The target is a histidine kinase from Planctomycetia, and the stretch modelled here may be a single domain of it. The binder is a nanobody. Its residues are numbered straight along the chain, not by an antibody numbering scheme.

Target sequence: MNDVSQPAADATNSDTAAAVWFFSGDLLFASRIRSAAERAGVPFALLGRWPDDAPSLPRWIIVDLSTRAGAAAEIRRLASETFPTAQTIAYGPHVQAQRLSQARQAGYDKVLTRGQFDAALPDIFTAADG

Starting binder sequence: QVQLVESGGGLVQAGGSLRLSCAASGYTSNIEAMGWFRQAPGKEREGVAAMILYDDGTLYADSVKGRFTISRDKGKNTVYLQMDSLKPEDTATYYCAAAQKTPSGILRLHWGQGTQVTVSS

This is the structural model for those sequences.
Amino acid sequence: MNDVSQPAADATNSDTAAAVWFFSGDLLFASRIRSAAERAGVPFALLGRWPDDAPSLPRWIIVDLSTRAGAAAEIRRLASETFPTAQTIAYGPHVQAQRLSQARQAGYDKVLTRGQFDAALPDIFTAADG
Amino acid sequence: QVQLVESGGGLVQAGGSLRLSCAASGYTSNIEAMGWFRQAPGKEREGVAAMILYDDGTLYADSVKGRFTISRDKGKNTVYLQMDSLKPEDTATYYCAAAQKTPSGILRLHWGQGTQVTVSS
Repeated sequence: MNDVSQPAADATNSDTAAAVWFFSGDLLFASRIRSAAERAGVPFALLGRWPDDAPSLPRWIIVDLSTRAGAAAEIRRLASETFPTAQTIAYGPHVQAQRLSQARQAGYDKVLTRGQFDAALPDIFTAADG
Repeated sequence: QVQLVESGGGLVQAGGSLRLSCAASGYTSNIEAMGWFRQAPGKEREGVAAMILYDDGTLYADSVKGRFTISRDKGKNTVYLQMDSLKPEDTATYYCAAAQKTPSGILRLHWGQGTQVTVSS
């Protein structure tokens, strides 16, 4: 069983490389992404908004446009200012073309449909270039 | 802190139904999502159904779509899982989960102790 009592705010690995930050309210998909990160040996943080104190040093910043579209442009801007080497990924349902287009305009490194992101999950945290 | 209490598990024949409930109590401010996960012996825990509380959006695993329904009492932090057309492969311990936004922006997951569902063939 995954240990779910671990406090996210006490992830004292600000000096730890290679973490996944996931902005979403989708608990089911969050569980799948957490499992992919764990298989790759990287820490995972589920975020409701840009955190006041970084729980980790992010290598991947992933935004779920179905639950966080209103914050996506701000998250991308803050990522570029604070963690410019982090790979930024936005994903959303293919029927929400405007949200996908707005994420591309904000400058996300990858903008995927939900199905494309789901297909990428097995390799996304183990590939050298992400 | 948040306490999650599940109820409604039990033994049922294939084709039958059960209804699980989960009540959140204690410090329940800023709970944004609640849902159900399950774990069968020797398997990883998997998501079953979830509800996004601010808009009542629902999410389901493909294996349960059309058979399970998540719902809640409006204005309360209680969610239900109606499980119809149960199959032996639905046998698992079912856990309630809640995602609570901390002041710092982290979504902390809280878990119940679990309730056993056993579906006999």

Every structure and every binding outcome discussed here is computed, not measured, so whether any of these designs really binds is unknown.

The site on the target mixes two kinds of surface. One is greasy: Leu27 and Leu28 on a helix, Leu46 and Leu47 on a strand. The other is polar: a loop running through Gly48, Arg49, Trp50, Pro51 and Asp52, a second loop with Ser24, Gly25 and Asp26, and a third with Ser66 and Thr67. Arg68 adds a positive charge.

The starting binder meets this surface mainly with its third loop, CDR3. There, Ser104, Gly105 and Leu107 form backbone-to-backbone hydrogen bonds with target Asp52, Gly48, Arg49 and Leu46, while the backbone of Pro103 hydrogen-bonds to target Arg49. Leu107 and Ile106 also pack against the strand leucines. In CDR1, Glu32 forms a salt bridge with target Arg68, and Ala33 sits against target Leu27, as does the framework residue Phe37. In CDR2, Leu59 packs against target Asp26. This starting binder is our first baseline. Each design below is compared with the baseline of its moment.

## Design 1: Gly105Ala

Gly105 lies in CDR3, where its backbone hydrogen-bonds with the backbones of target Gly48 and Arg49. The substitution adds one methyl group, the smallest side chain possible after glycine's hydrogen.

It is Gly105Ala that is being evaluated, and the resulting binder is predicted to be a far looser binder of the target than the baseline. The model finds no reliable placement for Ala105, so its new contacts cannot be read. A likely reason is crowding: even a methyl may be too much where two backbones run this close. The baseline is unchanged.

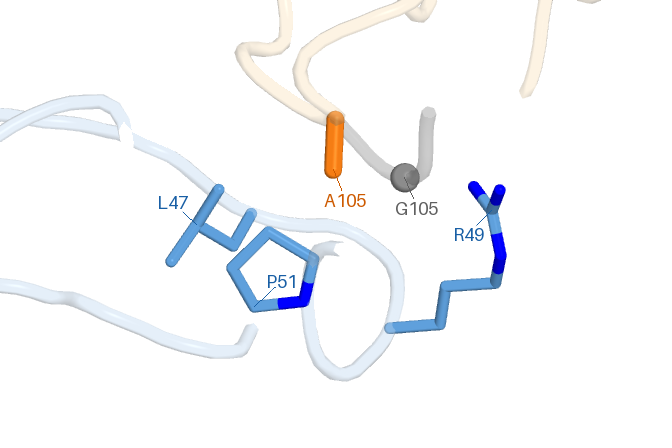
Close-up of Gly105Ala, old side chain in gray and new one in orange, with target residues Leu47, Arg49 and Pro51 in blue. Dashes in these pictures mark polar contacts in a single prediction; the discussion ignores those that don't recur across predictions.

## Design 2: Ser104Tyr

Ser104 is the CDR3 neighbour of Gly105. Its backbone hydrogen-bonds with the backbone of target Asp52. The substitution trades a small polar side chain for a large aromatic one.

Under Ser104Tyr, the predicted affinity of this binder moves sharply downward. Tyr104 has no dependable modelled position, so we cannot say which contacts survive. The ring's size is the plausible culprit, since it must find room beside a close backbone pairing. The starting binder remains the baseline.

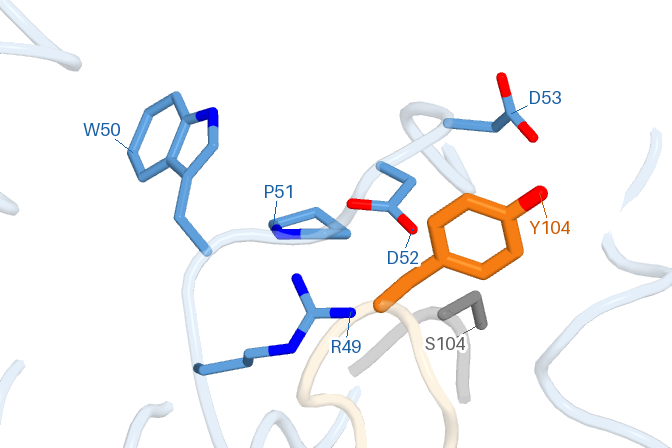
Close-up of Ser104Tyr, laid onto the earlier design's pose, with target residues Arg49, Trp50, Pro51, Asp52 and Asp53.

## Design 3: Ser104Arg

The same serine now becomes arginine, which is long and positively charged. Acidic residues, Asp52 and Asp53, lie on the target nearby.

The Ser104Arg variant is predicted to engage the target less strongly than the baseline does. Yet the modelled contacts look good: Arg104 keeps the backbone hydrogen bond with target Asp52 and adds a salt bridge with target Asp53, and the binder's Ile52 now packs against target Thr67. The contacts therefore do not explain the loss. One possibility is that placing a large side chain here costs more than the new charge pair returns. The baseline stays put.

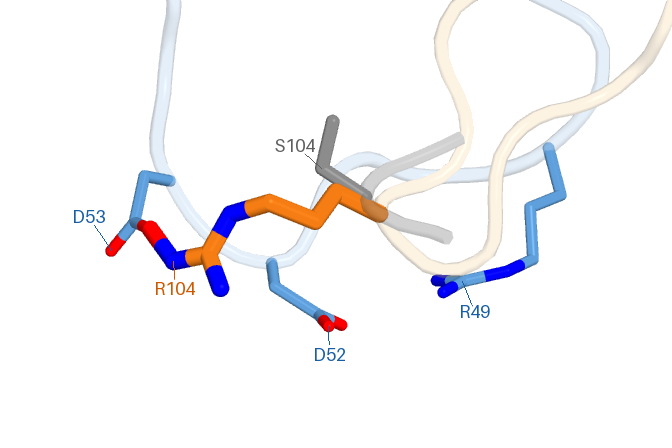
Close-up of Ser104Arg with target residues Arg49, Asp52 and Asp53.

## Design 4: Glu32Lys

Glu32, in CDR1, is the negative half of a salt bridge with target Arg68. The substitution reverses its charge while keeping a long side chain.

With Glu32Lys, the binder likely ranks far below the baseline in predicted binding. No trustworthy position emerges for Lys32. The inference here is simple: two positive charges repel, so an attraction has probably become a repulsion. The baseline is still the starting binder.

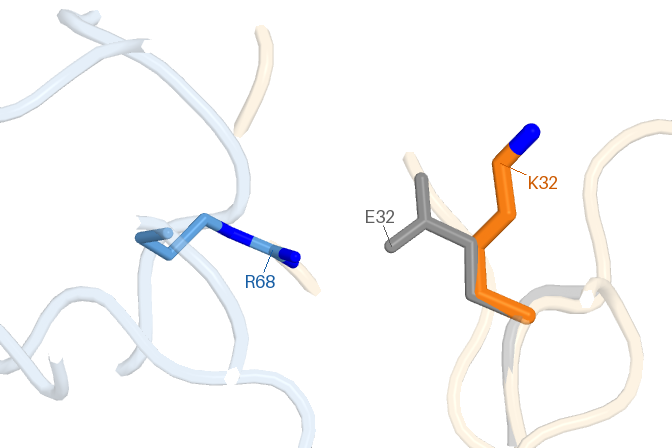
Close-up of Glu32Lys, laid onto the earlier design's pose, with target residue Arg68.

## Design 5: Gly35Asn

Gly35 is also in CDR1 and makes only a marginal contact with target Leu27. Asparagine brings a polar side chain where there was none.

It is Gly35Asn that is being evaluated, and the resulting binder is predicted to be much looser on the target than the baseline. The model gives Asn35 no settled place. Its added bulk and polarity probably sit poorly near a leucine, though so slight an original contact cannot account for the size of the drop. The baseline does not change.

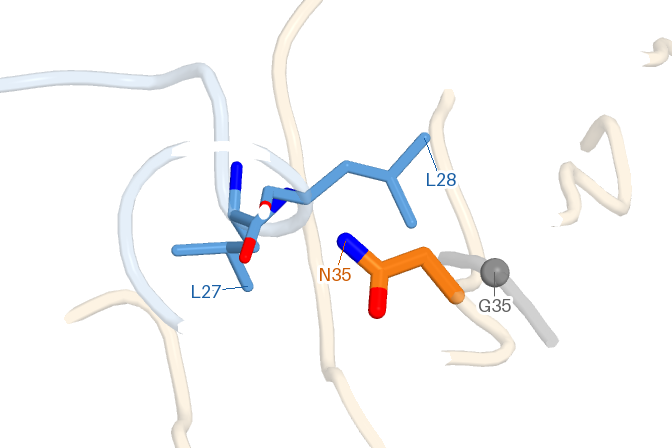
Close-up of Gly35Asn with target residues Leu27 and Leu28.

## Design 6: Leu109Ala

Leu109 sits towards the end of CDR3 and just reaches target Leu27. The substitution keeps the side chain nonpolar but cuts it down to a methyl.

Under Leu109Ala, the predicted affinity of this binder drops steeply. Ala109 is not placed with any confidence. Lost nonpolar bulk may contribute, but the original contact was too light to explain a large fall by itself. The starting binder carries on as the baseline.

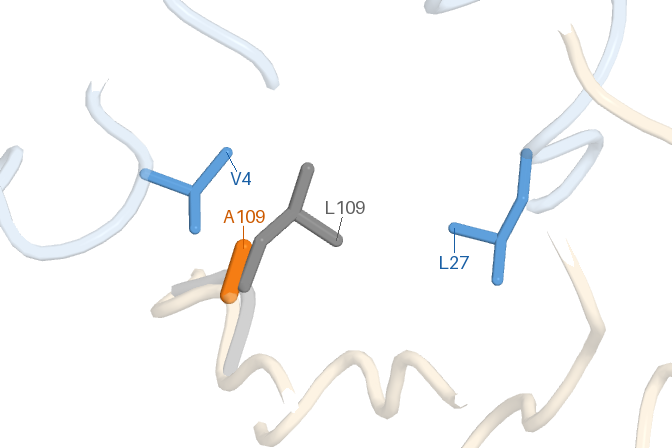
Close-up of Leu109Ala, laid onto the earlier design's pose, with target residues Val4 and Leu27.

## Design 7: Ala97Gly

Ala97, at the start of CDR3, has no more than a glancing contact with target Leu27. The substitution removes its methyl group.

The Ala97Gly variant is predicted to engage the target less strongly than the baseline does. The modelled position of Gly97 is uncertain, and the contacts offer no clear explanation. Glycine does make a chain more flexible, which could disturb the loop, but that is only a possibility. The baseline is kept.

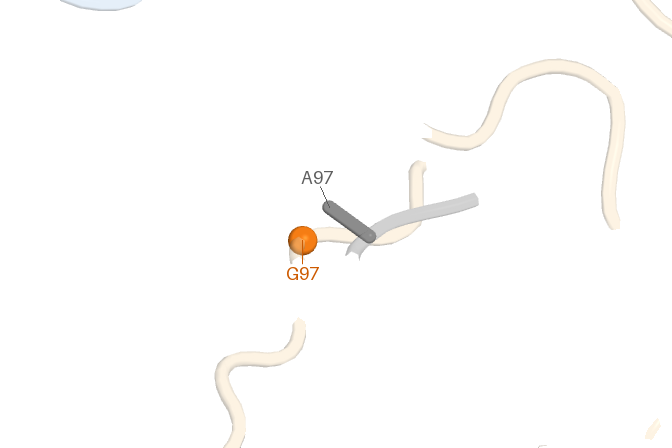
Close-up of Ala97Gly, with no target residue close enough to be drawn.

## Design 8: Gly105Val

We return to Gly105 and its backbone hydrogen bonds with target Gly48 and Arg49. Valine is nonpolar like alanine, but bulkier and branched.

With Gly105Val, the binder likely ranks far below the baseline in predicted binding. Val105 cannot be placed reliably. As with alanine, crowding against the target loop is the natural inference. The baseline remains the starting binder.

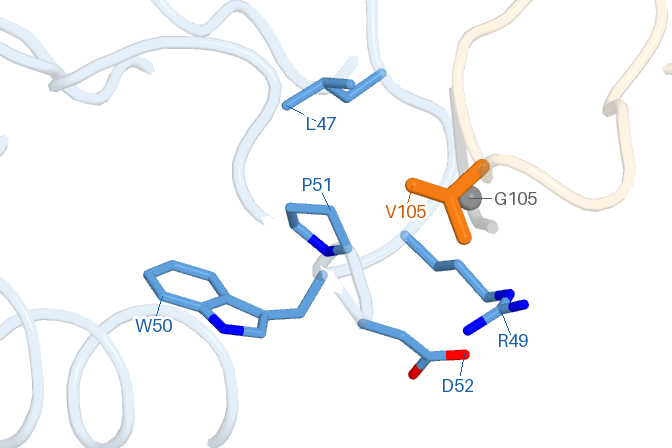
Close-up of Gly105Val with target residues Leu47, Arg49, Trp50, Pro51 and Asp52.

## Design 9: Leu107Trp

Leu107 does two jobs in CDR3. Its backbone hydrogen-bonds with the backbone of target Leu46, and its side chain packs against target Leu46, Leu47 and Gly48. Tryptophan is still largely nonpolar, but much larger.

It is Leu107Trp that is being evaluated, and the resulting binder is predicted to be looser on the target than the baseline. The model does not commit to a position for Trp107. The wide ring system may simply be too large for the space leucine fills. The baseline is again unchanged.

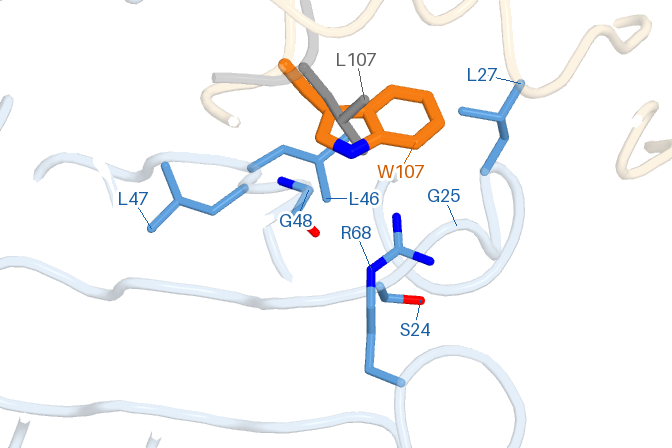
Close-up of Leu107Trp, laid onto the earlier design's pose, with target residues Ser24, Gly25, Leu27, Leu46, Leu47, Gly48 and Arg68.

## Design 10: Ile52Val and Leu109Ile

Two substitutions arrive together. Ile52, in CDR2, lightly touches target Gly25 and Thr67, and valine shortens it a little. Leu109 brushes target Leu27, and isoleucine keeps its size but moves the branch.

Under Ile52Val and Leu109Ile, the predicted affinity of this binder moves upward. Val52 keeps the same light contacts, while Ile109 now packs against target Leu46. The binder's Tyr54 also gains a side-chain hydrogen bond to the backbone of target Thr67. Better nonpolar contact at 109 may help, but the pair was modelled together, so neither substitution can claim the gain. Both are carried forward in the new baseline.

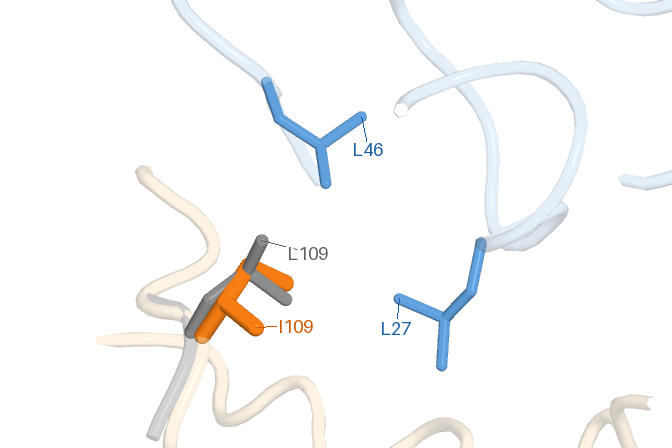
Close-up of Leu109Ile with target residues Leu27 and Leu46.

## Design 11: Leu107Thr

Leu107 still pairs with the backbone of target Leu46 and packs on target Leu46, Leu47 and Gly48. Threonine is smaller and carries a hydroxyl.

The Leu107Thr variant is predicted to engage the target far less strongly than the baseline does. Thr107 has no well-defined modelled position. A smaller, more polar side chain probably gives the two target leucines too little nonpolar surface. The baseline from Design 10 stands.

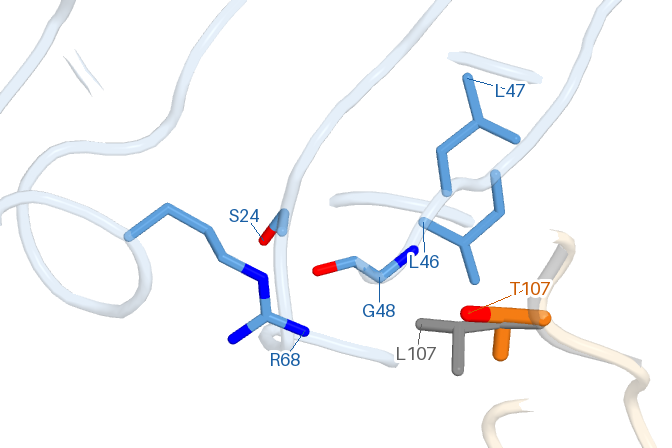
Close-up of Leu107Thr with target residues Ser24, Leu46, Leu47, Gly48 and Arg68.

## Design 12: Glu32Asp and Gly105Ser

Again two substitutions come together. Glu32 holds its salt bridge with target Arg68, and aspartate keeps the charge on a shorter side chain. Gly105, whose backbone pairs with that of target Gly48 in this baseline, gains a small polar side chain.

With Glu32Asp and Gly105Ser, the binder likely ranks far below the baseline in predicted binding. Neither new residue is confidently placed. Serine may crowd the loop, and aspartate may fall short of the arginine, but this design cannot divide the blame. The baseline is not replaced.

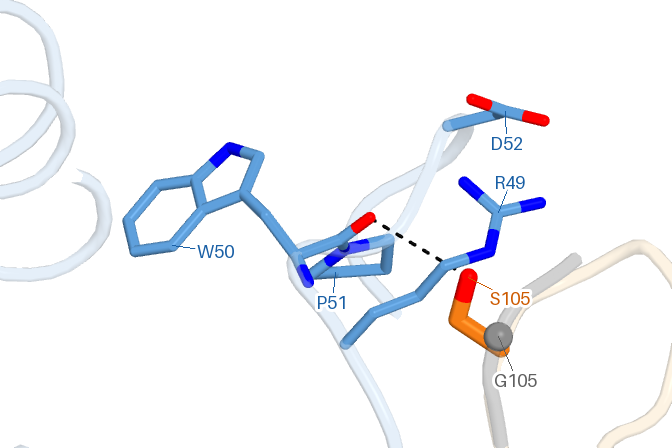
Close-up of Gly105Ser with target residues Arg49, Trp50, Pro51 and Asp52.

## Design 13: Gly57Arg

Gly57, in CDR2, has no steady contact with the target. The substitution puts a long, positively charged side chain there.

It is Gly57Arg that is being evaluated, and the resulting binder is predicted to be a far tighter binder of the target than the baseline. The Arg57 side chain hydrogen-bonds to the backbone of target Ser66. Elsewhere, the binder's Ala50 now packs on target Leu28 and its Ala99 on target Leu27. The likely reason is reach: a long polar side chain finds a partner that glycine could not. Arg57 joins the baseline.

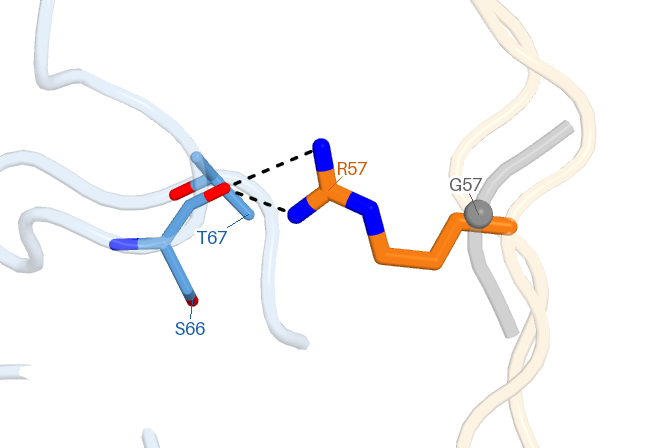
Close-up of Gly57Arg with target residues Ser66 and Thr67.

## Design 14: Gly105Asp

Gly105 is still paired with the backbone of target Gly48. Aspartate adds a negative charge, with target Arg49 close by.

Under Gly105Asp, the predicted affinity of this binder falls a long way. Asp105 has no secure modelled position. Any attraction to the arginine evidently does not rescue the design, which again suggests that space matters most here. The baseline keeps Gly105.

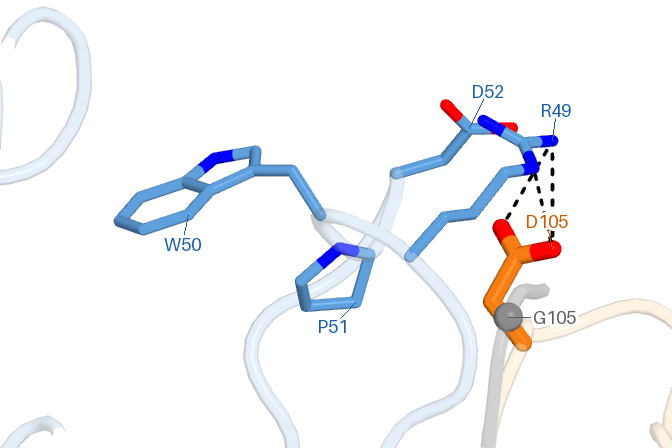
Close-up of Gly105Asp with target residues Arg49, Trp50, Pro51 and Asp52.

## Design 15: Lys101Leu

Lys101, in CDR3, packs against target Gly48, and its charge has no partner on the target. Leucine is nonpolar and uncharged.

The Lys101Leu variant is predicted to engage the target more strongly than the baseline does. Leu101 still packs on target Gly48. Nearby, Ala50 now also packs on target Leu27, and Leu59 on target Leu28. A nonpolar side chain probably suits a pure packing contact better than a charged one. Leu101 is carried forward.

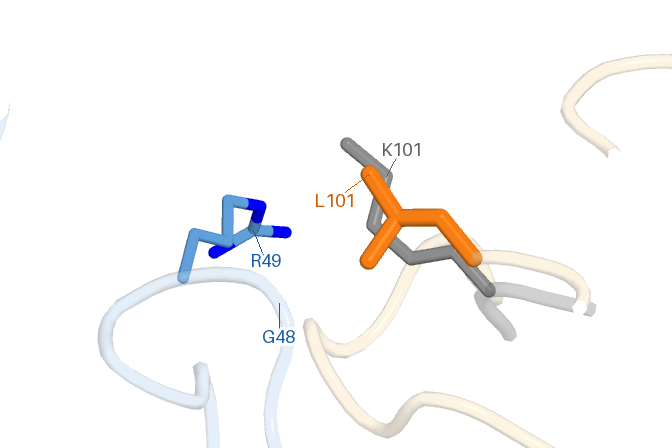
Close-up of Lys101Leu with target residues Gly48 and Arg49.

## Design 16: Leu59Tyr and Ile109Thr

Leu59, in CDR2, packs on target Asp26 and Leu28, and tyrosine would add an aromatic ring and a hydroxyl. Ile109 packs on target Leu46, and threonine would be more polar.

With Leu59Tyr and Ile109Thr, the binder likely ranks alongside the baseline in predicted binding. Tyr59 keeps both contacts, and Thr109 retains only a faint touch on target Leu46. Arg57 gains packing on target Ser66, while Ala50 loses its packing on target Leu27. Small gains and losses may cancel, but the pair hides each substitution's own effect. The baseline keeps Leu59 and Ile109.

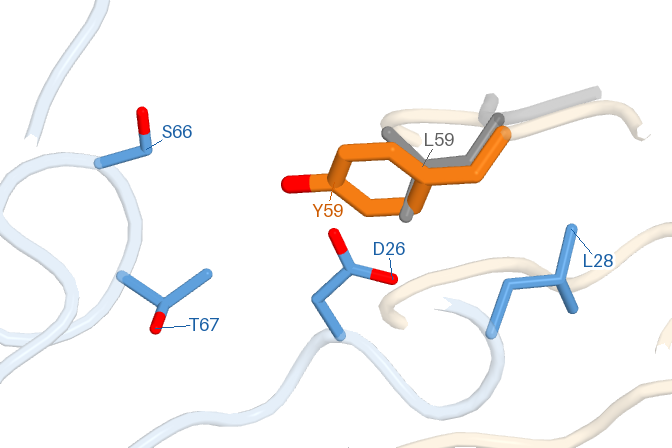
Close-up of Leu59Tyr with target residues Asp26, Leu28, Ser66 and Thr67.

## Design 17: Gly105Thr

In the current baseline, Gly105 pairs through its backbone with both target Gly48 and target Arg49. Threonine brings a branched side chain with a hydroxyl.

It is Gly105Thr that is being evaluated, and the resulting binder is predicted to be far looser on the target than the baseline. Here the new residue can be seen. Thr105 keeps the backbone pairing with target Gly48, and its side chain hydrogen-bonds to the backbone of target Arg49 and packs on that residue. But Pro103 loses its hydrogen bond to target Arg49, Ser104 loses its pairing with target Asp52, and Leu59 no longer packs on target Leu28. The added bulk probably shifts the loop, costing more than it earns. The baseline is unchanged.

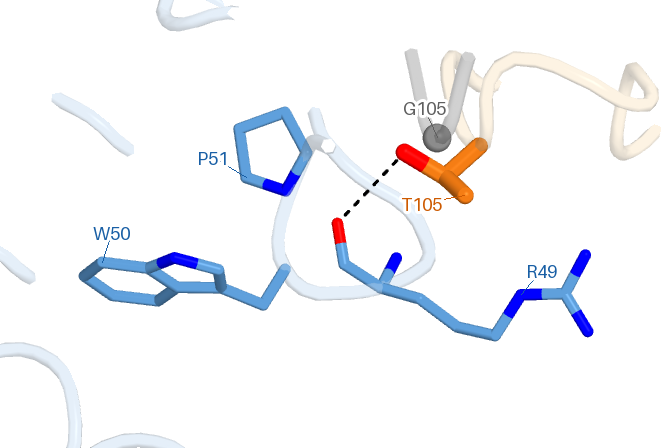
Close-up of Gly105Thr with target residues Arg49, Trp50 and Pro51.

## The overall best

The best design is the one reached at Design 15. It carries Ile52Val, Gly57Arg, Lys101Leu and Leu109Ile, and it is predicted to bind far more tightly than the starting binder.

Final binder sequence: QVQLVESGGGLVQAGGSLRLSCAASGYTSNIEAMGWFRQAPGKEREGVAAMVLYDDRTLYADSVKGRFTISRDKGKNTVYLQMDSLKPEDTATYYCAAAQLTPSGILRIHWGQGTQVTVSS

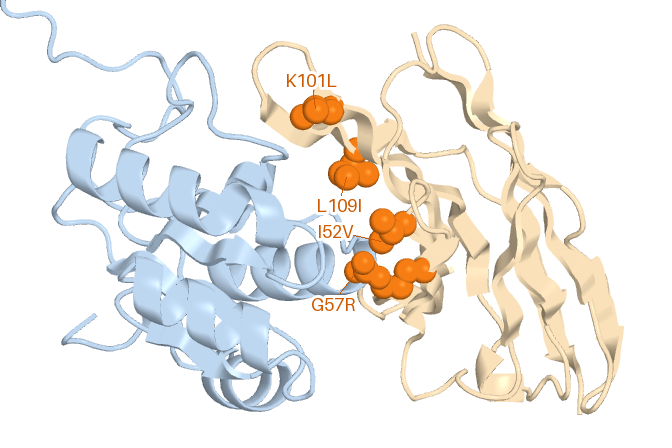
The whole final complex, target in pale blue and binder in pale orange, with the side chains that differ from the start shown as orange spheres.

## What this target wants from a binder

The predictions favor a CDR3 that lies close along the target's loop and strand. Position 105 should stay glycine: alanine, valine, aspartate and threonine each bring a large predicted loss, and serine does so in a pair. Position 104 favors a small serine, since neither tyrosine nor arginine helps, even when arginine gains a salt bridge. Position 107 wants a leucine-sized nonpolar side chain against target Leu46 and Leu47; tryptophan and threonine both fall short. Position 101 favors leucine over lysine.

Around that core, position 32 needs a negative charge to face target Arg68. Lysine is strongly disfavored, and whether aspartate could serve is unresolved. Position 57 rewards a long arginine that can reach the backbone of target Ser66. Positions 35 and 97 are best left as glycine and alanine, though the contacts do not fully say why.

Other lessons are softer. At 109, isoleucine belongs to an improved pair and alanine is poor, yet threonine is tolerated alongside Tyr59, so the need for a nonpolar residue there is not settled. Valine at 52 was only tested with Ile109. Above all, the predictions warn against adding bulk where backbones meet, even when the new side chain finds a partner of its own.